Mutating an antibody Fv against ferrous iron transport protein A

The target is ferrous iron transport protein A from Alphaproteobacteria, a small protein associated with bacterial iron uptake. The starting antibody sits over a loop bearing a proline and a methionine, and over the charged and polar residues around it.

Target sequence: MTMDVSLQDMKPGDSARVVGFAKGERDYRQRLLAMGLTPGAEFSVTRVAPMGDPVEITVRNFTLTLRKAEAAILRAKRT

Starting Fv: VH: EVQLLESGGGLVQPGGSLRLSCAASGFTVSSYYMAWVRQAPGKGLEWVSLLSPENDYKYYADSVKGRFTISRDNSKNTLFLQMNRLRVEDTAVYFCVRYNEGLKKGADLWGRGTLVTVSS VL: DIQMTQSPSTLSASVGDRVTMTCRASQTIFDDLAWYQQKPGKAPKLLIYQASKLASGIPSRFSGSGSGTEFTLTISSLQPDDVATYYCQQLSLDFTFGLGTKVEIK

Predicted starting complex, target first:
């Protein structure tokens, strides 16, 4: 059984598929959706800053940089 | 008082090795992000390596990865940079640097620097 | 690595002038930017952190602004003691510096 993980707990080289969003600030969810992180979207983590904030990911061929608070609400399944 | 003092610089041939030391006083090195930043003669600042507090994660600029190793000795309150396979382009003044509040407050403490010259 | 572009490379102004220099990041670094002052033969000194916060002991004529990719350091009234080279550094995903802006007095 694959368990959901939060993006904030992922490491460089990890890949996953968006499954949804944790409860949190509405603005964060809207920003993540606007960046293309919709349910079913695949992404991989490329870099994580030393303090865990920010996190850099690739979605398709786009590079996106997320604050830790945004990453915390993104739920995914490792692929 | 709070200070950083670098030592170990000198003249070395290409392919050689040097080990830089940075003695800290007035604070505990293991509690802060510590770094090495270099400046080639007449040039700007270039980050070299960063060491996290407590868990000792090490970060390197691409130009030095695989050749340089950052470390610390908590009993001596000292940061080190082991430099192997030195190249002429590694010639620079090397600064020991402390960051504060994690990395949030930037590099608030700098040593005076130690000169490394890589030349035939 | 995130590239930091500083401009101008050299800035010449008179005592008392308001001077402005910029730093541009190749991707968002949010507000994770520091400014440093360096005089010849000396170690750099922190001026501004988190883009806009004044470091301890720094005169209030120094100010920083910006977020995302565009950042500005301003000296409200240039003094002779401000002759130096100024560097920005991003502290987001890596720790790159700009190439510096050298400030001179006419």
């Amino acid at each position: 059984m694959t368990m959901d993980v939060s993006l904030q707990d992922m490491k460089p080289g990890d890949s996953a598929r968006v499954v949804g969003f944790a409860k949190g600030e509405r603005d964060y969810r809207q920003r993540l959706l606007a960046m293309g992180l919709t349910p079913g979207a695949e992404f991989s983590v490329t870099r994580v800053a030393p303090m865990g904030d920010p996190v850099e990911i690739t979605v398709r061929n786009f590079t996106l940089t997320l604050r830790k608070a945004e990453a915390a609400i993104l739920r995914a399944k490792r692929t | 008082e709070v200070q950083l003092l670098e030592s170990g610089g000198g003249l070395v041939q290409p392919g050689g090795s040097l080990r830089l030391s940075c003695a800290a006083s007035g604070f505990t090195v293991s509690s802060y992000y510590m770094a090495w930043v270099r400046q080639a003669p007449g040039k700007g600042l270039e980050w070299v390596s960063l060491l996290s507090p407590e868990n000792d994660y090490k970060y390197y600029a691409d130009s030095v990865k695989g050749r340089f190793t950052i470390s610390r000795d908590n009993s001596k309150n000292t940061l080190f940079l082991q430099m192997n396979r030195l190249r002429v382009e590694d010639t620079a003044v090397y600064f020991c640097v402390r960051y504060n509040e994690g990395l949030k407050k930037g590099a608030d403490l700098w040593g005076r620097g130690t000169l490394v010259t890589v030349s035939s | 690595d995130i590239q930091m572009t500083q401009s101008p490379s050299t800035l010449s102004a008179s005592v008392g002038d308001r001077v402005t220099m910029t730093c541009r990041a190749s991707q968002t670094i949010f507000d994770d930017l520091a400014w440093y002052q360096q005089k010849p033969g000396k170690a750099p000194k922190l001026l501004i952190y988190q883009a806009s916060k004044l470091a301890s002991g720094i005169p209030s004529r120094f100010s920083g602004s910006g977020s995302g990719t565009e950042f500005t350091l301003t000296i409200s009234s240039l003094q002779p003691d401000d002759v130096a080279t100024y560097y920005c550094q991003q502290l987001s995903l890596d720790f790159t510096f700009g190439l510096g802006t050298k400030v001179e007095i006419k």

The structures are computed, and the effect of each mutation is inferred from how favorable the predicted interface looks, so nothing here is measured. Numbering runs sequentially along each chain and follows no antibody scheme. Antibody residues are marked heavy-chain or light-chain, and unmarked residues belong to the target. Each design is made from the best one so far, called the reference, and compared with it.

At the start, heavy-chain Y33, L50, Y59 and L103 and light-chain F95 gather around target P50, and heavy-chain Y33 hydrogen bonds to its backbone. Heavy-chain Y33, L103 and K104 cover target M51. Light-chain F30, S92 and L93 lie against target P54. Around these contacts, light-chain Q27 hydrogen bonds to target E56 and T65, while light-chain D32 and D94 form salt bridges with target R67 and R47, respectively.

Design 1 carries heavy-chain Y57->R/L103->M, and computed binding goes up. In CDR-H3, the methionine lies against P50 and M51 just as the leucine does. In CDR-H2, neither the tyrosine nor the arginine holds a lasting contact with the target. A flexible, unbranched side chain may fit the loop more easily, but the contacts do not explain the gain or show which mutation supplies it. Both carry forward in the new reference.

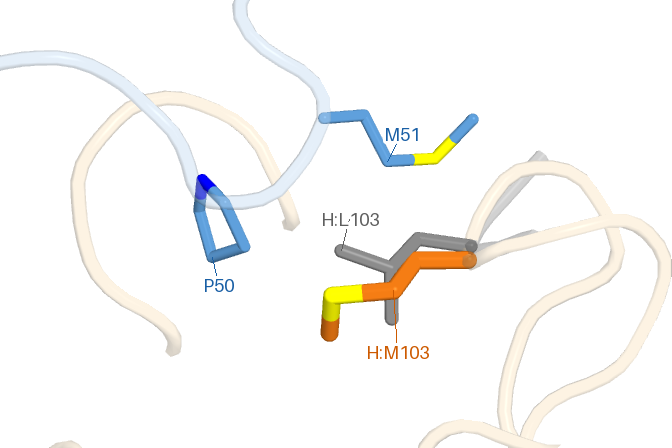
Heavy-chain L103->M beside P50 and M51, with the old side chain in gray, the new one in orange and target residues in blue. Here and below, any dashes link polar atoms that lie close in one sampled model; the discussion ignores those that don't recur across predictions.

Design 2 makes light-chain D32->L in CDR-L1. Computed binding rises, and this becomes the reference. The aspartate's salt bridge with R67 gives way to a nonpolar contact between the leucine and P54. Charged groups pay a price for shedding water at an interface, so covering the proline ring may be worth more here than the ion pair.

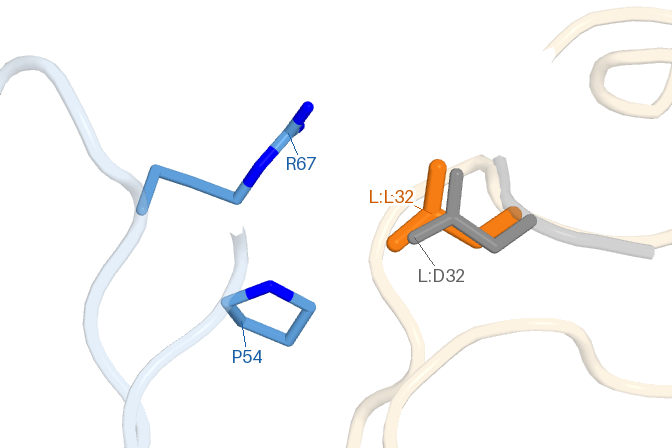
Light-chain D32->L with target P54 and R67.

With light-chain D31->F/D94->N, design 3 sends computed binding far down. In the reference, light-chain D31 in CDR-L1 only grazes R67, while light-chain D94 in CDR-L3 pairs with R47. The mutant cannot be placed reliably on the target, so its contacts are unknown. Removing negative charge beside both arginines is a plausible cause, though either mutation could dominate. Neither is kept.

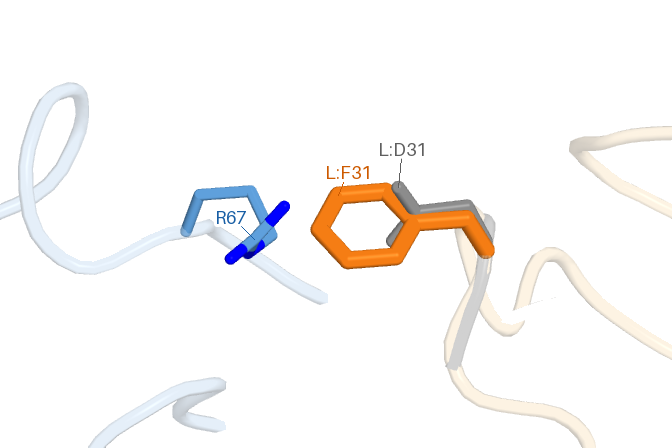
Light-chain D31->F with target R67.

Design 4 is light-chain L93->W in CDR-L3, and computed binding goes down. The leucine rests against R47, P54 and E56, and the tryptophan extends that footprint to V48, A49 and V55. Elsewhere, heavy-chain L50 and M103 lose target P50, and light-chain L32 moves from P54 to M51 and D53. In this setting the large ring seems to win its extra surface at the expense of its neighbors' fit. The reference stays at design 2.

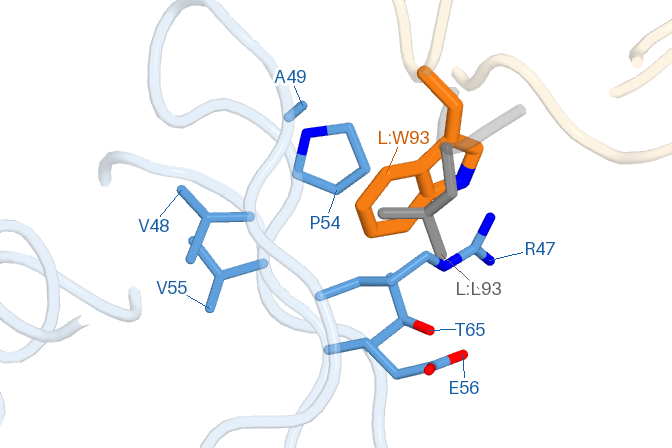
Light-chain L93->W with target R47, V48, A49, P54, V55, E56 and T65.

Design 5 combines heavy-chain M103->L/light-chain L93->E, and computed binding drops steeply. No dependable bound arrangement emerges. The heavy-chain mutation merely restores the starting residue beside P50 and M51, so suspicion falls mainly on the glutamate. It would replace a nonpolar contact on P54 with a negative charge close to E56, which the nearby R47 may not offset. The design is dropped.

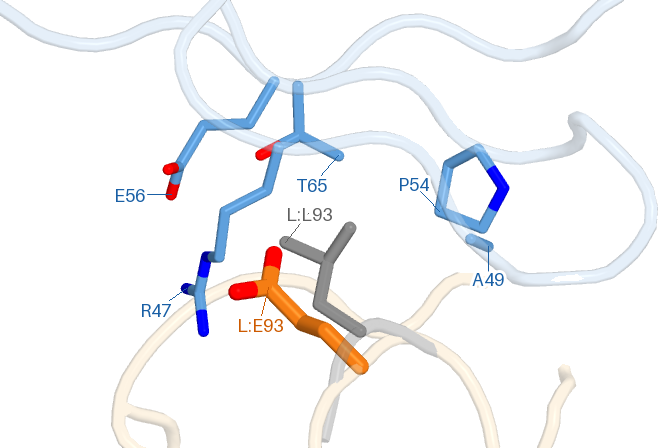
Light-chain L93->E laid onto the reference pose, with target R47, A49, P54, E56 and T65.

For design 6, heavy-chain L50->F/light-chain F95->L, computed binding goes down. Both original residues touch P50, from CDR-H2 and CDR-L3. The new phenylalanine still does, but the new leucine has no stable contact. Heavy-chain Y33 loses its hydrogen bond and packing with P50, and light-chain L32 leaves P54, although light-chain L93 gains a backbone hydrogen bond to R47. Moving the aromatic ring between chains appears to distort the pocket around the proline, and the reference stands.

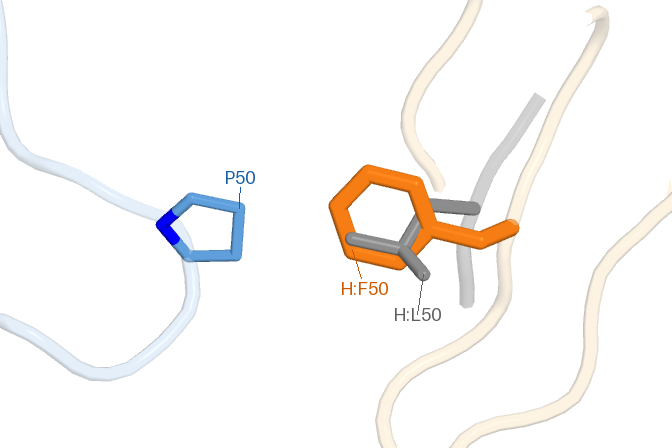
Heavy-chain L50->F with target P50.

Design 7 introduces light-chain D31->E/F95->M. Computed binding goes up, making this the reference. The glutamate forms a salt bridge with R67, which the aspartate only brushes, presumably because the extra methylene gives it the reach. The methionine touches P50 more lightly than the phenylalanine does. The salt bridge is the more visible gain, but the two mutations are not tested apart.

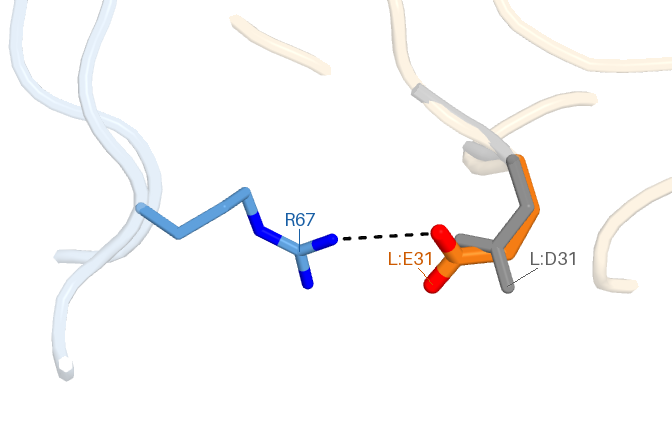
Light-chain D31->E with target R67.

Design 8 applies light-chain L93->W to the new reference, and computed binding falls. The tryptophan keeps the leucine's partners and adds V48, A49 and V55, while light-chain Q27 gains a hydrogen bond to R47. Against that, heavy-chain M103 loses P50, heavy-chain K104 loses M51 and light-chain L32 loses P54. As in design 4, a broader local contact seems to come with looser coverage of the loop. The leucine stays.

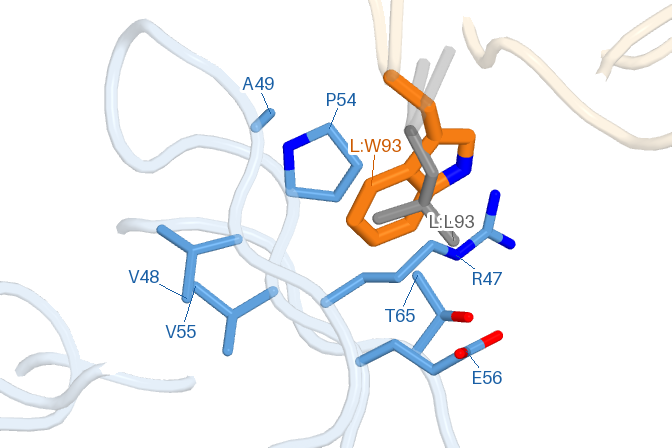
Light-chain L93->W among target R47, V48, A49, P54, V55, E56 and T65.

The sole mutation in design 9, heavy-chain Y99->H, lowers computed binding. Neither residue makes a persistent target contact from this CDR-H3 position, yet heavy-chain M103 comes away from P50 and heavy-chain K104 from M51. The effect looks indirect: the tyrosine may support the CDR conformation that presents those side chains. It is retained.

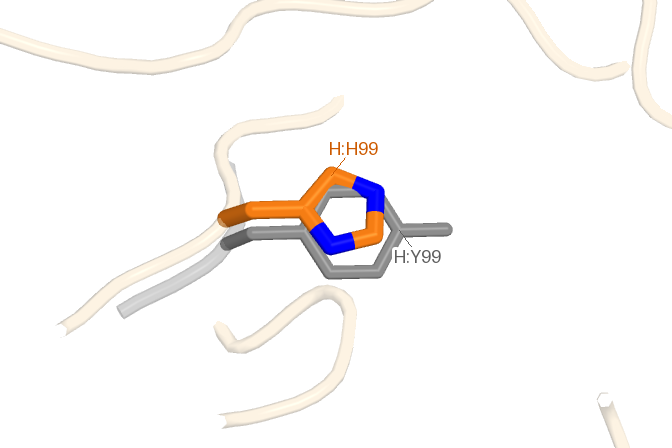
Heavy-chain Y99->H, with no target residue near enough to draw.

Design 10 pairs heavy-chain E101->Q/light-chain S92->T, and computed binding goes down. In CDR-H3, glutamine skims M51 as glutamate does, and in CDR-L3, threonine meets P54 as serine does. The differences lie nearby, where light-chain L93 picks up A49 and light-chain L32 loses P54. The threonine's added methyl may crowd this region, although the lost charge could also matter. Neither mutation carries forward.

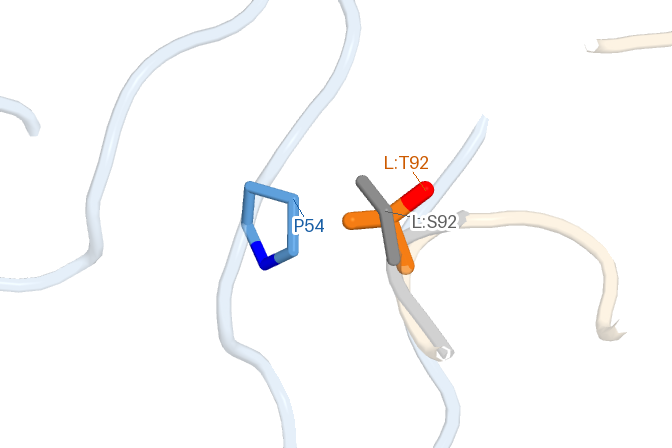
Light-chain S92->T with target P54.

In design 11, light-chain L93->W/M95->F takes computed binding down. The tryptophan reaches V48, A49 and V55 but gives up T65, the restored phenylalanine sits against P50, and light-chain L32 gains M51. Meanwhile heavy-chain Y33 and M103 lose their packing with target P50, and heavy-chain K104 loses M51. Restoring the phenylalanine does not rescue the tryptophan, and the heavy-chain side again appears to pay. Design 7 remains the reference.

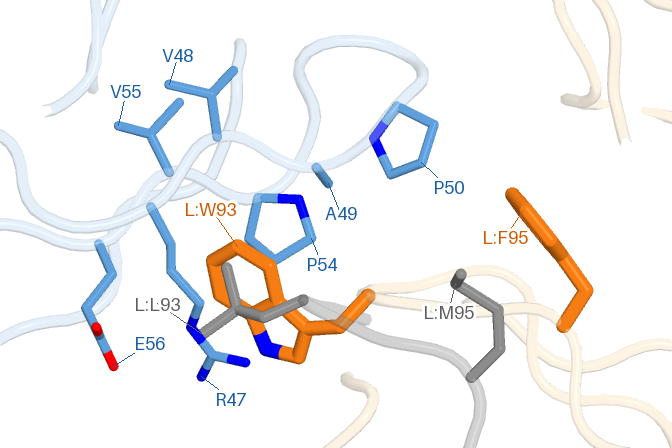
Light-chain L93->W/M95->F with target R47, V48, A49, P50, P54, V55 and E56.

Design 12 tests light-chain S92->T alone. Computed binding goes down, so this mutation is unfavorable even without its partner from design 10. The threonine keeps P54, but light-chain L32 and L93 both lose it. New contacts from light-chain L93 to A49 and from light-chain M95 to P50 evidently do not compensate. A branched side chain probably nudges its neighbors off P54, and the serine is kept.

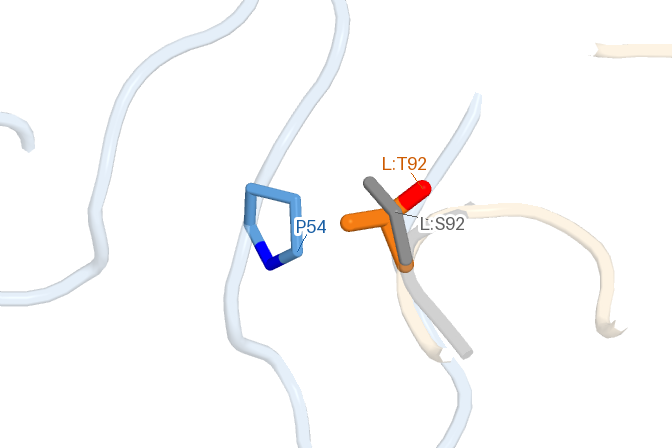
Light-chain S92->T beside target P54.

Design 13 carries heavy-chain Y33->F/light-chain L93->K, and computed binding falls a long way. The complex is too uncertain for its contacts to be read. Phenylalanine in CDR-H1 lacks the hydroxyl that tyrosine can offer the P50 backbone. Lysine would bring a positive charge next to R47 and onto the nonpolar ring of P54, despite a possible partner in E56. Either could account for the drop, and both are discarded.

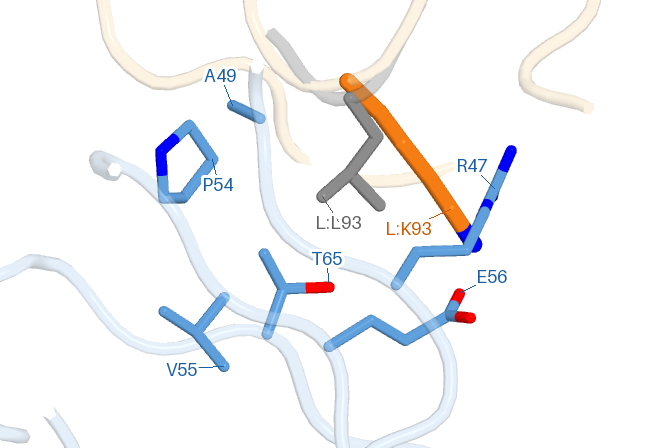
Light-chain L93->K laid onto the reference pose, with target R47, A49, P54, V55, E56 and T65.

Design 14 combines heavy-chain S52->R/N100->S with light-chain L91->H/L93->W. Computed binding goes up, and all four mutations enter the reference. Of the replaced residues, only light-chain L93 has a stable target contact. Now heavy-chain R52 in CDR-H2 forms a salt bridge with D9, hydrogen bonds to the Q8 backbone and lies against P50. Light-chain H91 in CDR-L3 meets M51, and light-chain W93 spans target R47, V48, A49, P54, V55 and E56. Heavy-chain S100 in CDR-H3 holds no lasting contact.

The pose also shifts. Heavy-chain R57, present since design 1, now hydrogen bonds to the backbone of D9 and M10. Heavy-chain Y33 transfers its hydrogen bond from the P50 backbone to that of M51, and both it and heavy-chain M103 stop packing against P50. The tryptophan that is unfavorable in three earlier designs may be accommodated because the long arginines engage a new patch and the loop gains other partners. No single mutation can be given the credit.

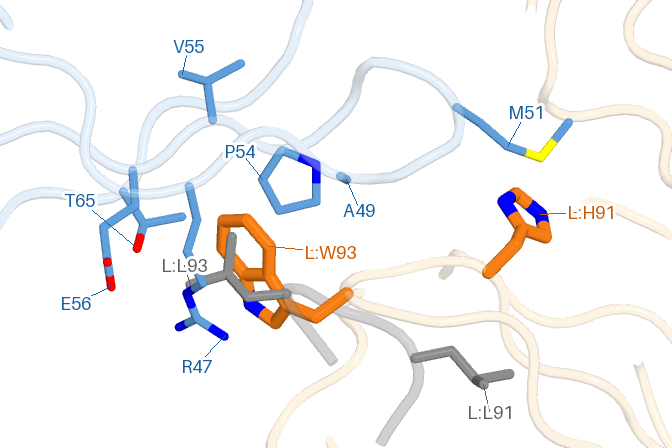
Light-chain L91->H/L93->W with target R47, A49, M51, P54, V55, E56 and T65.

Design 15 combines heavy-chain Y33->F/M103->L with light-chain L32->Y/H91->N, and computed binding goes sharply down. The phenylalanine touches P50 in place of the tyrosine's hydrogen bond and packing with M51, and the asparagine loses the histidine's contact with M51. The other two positions, only loosely engaged in the reference, gain contacts: heavy-chain L103 covers P50 and M51, and light-chain Y32 meets M51 and hydrogen bonds to R67. However, heavy-chain R52 trades its links with Q8 and D9 for the P50 backbone, and heavy-chain R57 leaves K11. The losses at M51 and around D9 probably outweigh the gains. The reference is unchanged.

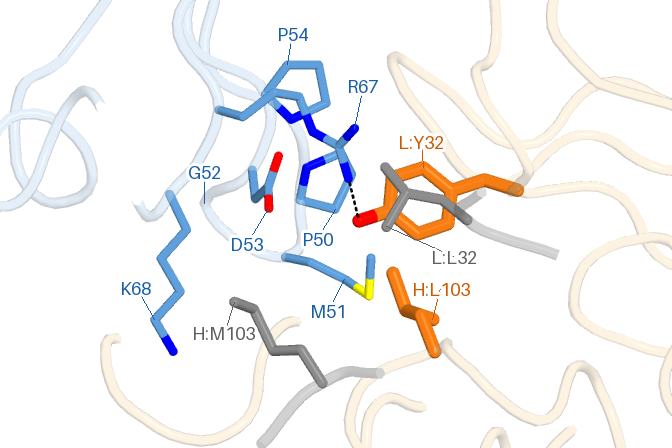
Light-chain L32->Y/heavy-chain M103->L with target P50, M51, G52, D53, P54, R67 and K68.

With heavy-chain R57->E/light-chain W93->F, design 16 has lower computed binding. The glutamate forms a salt bridge with K11 but lacks the arginine's hydrogen bonds to the D9 and M10 backbone. The phenylalanine keeps all of the tryptophan's partners and adds T65. A carboxylate cannot donate hydrogen bonds and may be repelled by D9, which makes it the likelier cause, though the smaller ring could contribute. Neither is adopted.

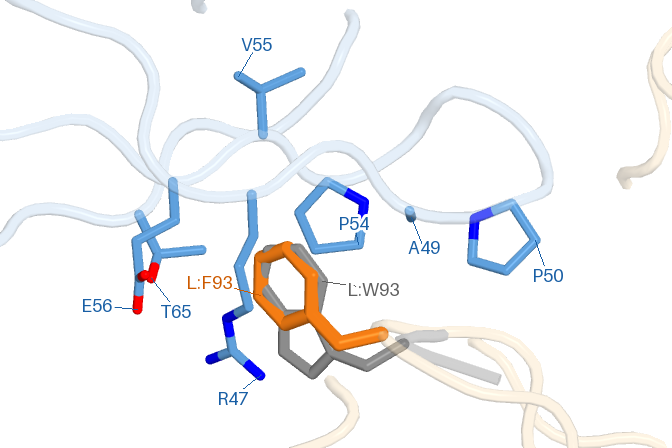
Light-chain W93->F with target R47, A49, P50, P54, V55, E56 and T65.

Design 17, heavy-chain N55->V/R57->Y in CDR-H2, leaves computed binding about level. The valine gives up only the asparagine's glancing contact with D9. The tyrosine lies along D9 and K11 like the arginine and keeps the hydrogen bond to the D9 backbone, though not the one to M10. This suggests that reach and a hydrogen bond donor matter more here than positive charge. With no clear gain, the reference stays.

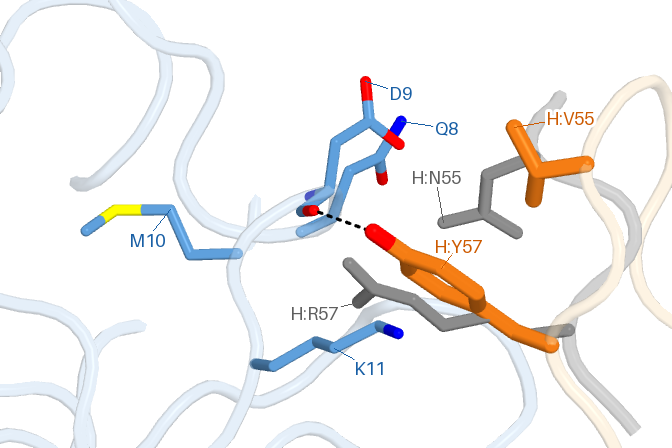
Heavy-chain N55->V/R57->Y with target Q8, D9, M10 and K11.

Design 18 joins heavy-chain Y33->F to light-chain E31->D/S92->T/M95->F. Computed binding goes down. Heavy-chain F33 still touches M51 but loses the hydrogen bond to its backbone. The light-chain contacts largely hold: the aspartate pairs with R67, the phenylalanine covers P50 and M51, and the threonine rests on P54, which the serine only grazes. Further away, heavy-chain L50 loses P50, and heavy-chain R52 and R57 lose their hydrogen bonds to the backbone of target Q8 and D9. These lost bonds may explain the decline, but it cannot be assigned to one mutation. The design is set aside.

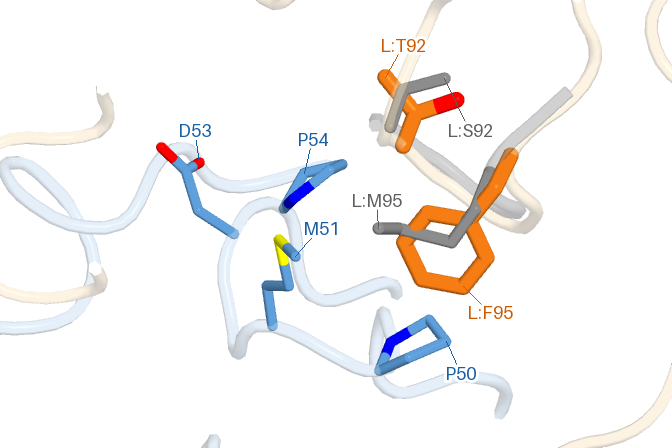
Light-chain S92->T/M95->F with target P50, M51, D53 and P54.

Design 14 is the best overall, with computed binding far above the start and a confidently predicted interface. It carries heavy-chain S52->R/Y57->R/N100->S/L103->M and light-chain D31->E/D32->L/L91->H/L93->W/F95->M.

Final Fv: VH: EVQLLESGGGLVQPGGSLRLSCAASGFTVSSYYMAWVRQAPGKGLEWVSLLRPENDRKYYADSVKGRFTISRDNSKNTLFLQMNRLRVEDTAVYFCVRYSEGMKKGADLWGRGTLVTVSS VL: DIQMTQSPSTLSASVGDRVTMTCRASQTIFELLAWYQQKPGKAPKLLIYQASKLASGIPSRFSGSGSGTEFTLTISSLQPDDVATYYCQQHSWDMTFGLGTKVEIK

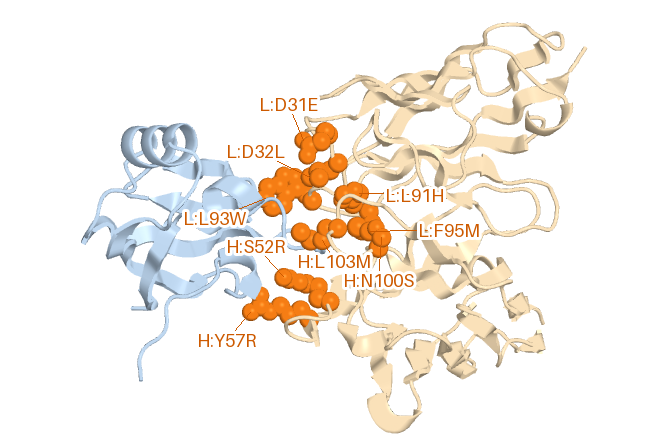
The whole final complex, with the target in pale blue, the antibody in pale orange and side chains that differ from the start as orange spheres.

The predictions favor a binder that surrounds target P50 and M51 with aromatic and nonpolar surface. Heavy-chain L50, R52 and Y59 enclose the proline, heavy-chain Y33 and Y99 and light-chain H91 meet the methionine, and light-chain M95 touches both. Tyrosine appears preferable at heavy-chain 33, where it can also bond to the loop backbone, although phenylalanine is only tried alongside other mutations. Near target P54, the favored arrangement has an aromatic ring at light-chain 30, leucine at light-chain 32, a small serine at light-chain 92 and a hydrophobic residue at light-chain 93. Leucine suits that last position in the original pose, and tryptophan is part of a gain only with the accompanying mutations of design 14.

At the rim, the predictions favor long polar side chains: glutamate at light-chain 31 facing target R67, arginine at heavy-chain 52 reaching target Q8 and D9, and a donor such as arginine or tyrosine at heavy-chain 57 for the D9 backbone. They disfavor threonine at light-chain 92 and histidine at heavy-chain 99. On the less direct evidence of combined mutations, they also disfavor either charge at light-chain 93, an acid at heavy-chain 57, moving the aromatic ring from light-chain 95 to heavy-chain 50, and removing the acids at light-chain 31 and 94 together. Extra contact at one position is a poor guide to computed binding unless the rest of the interface stays engaged.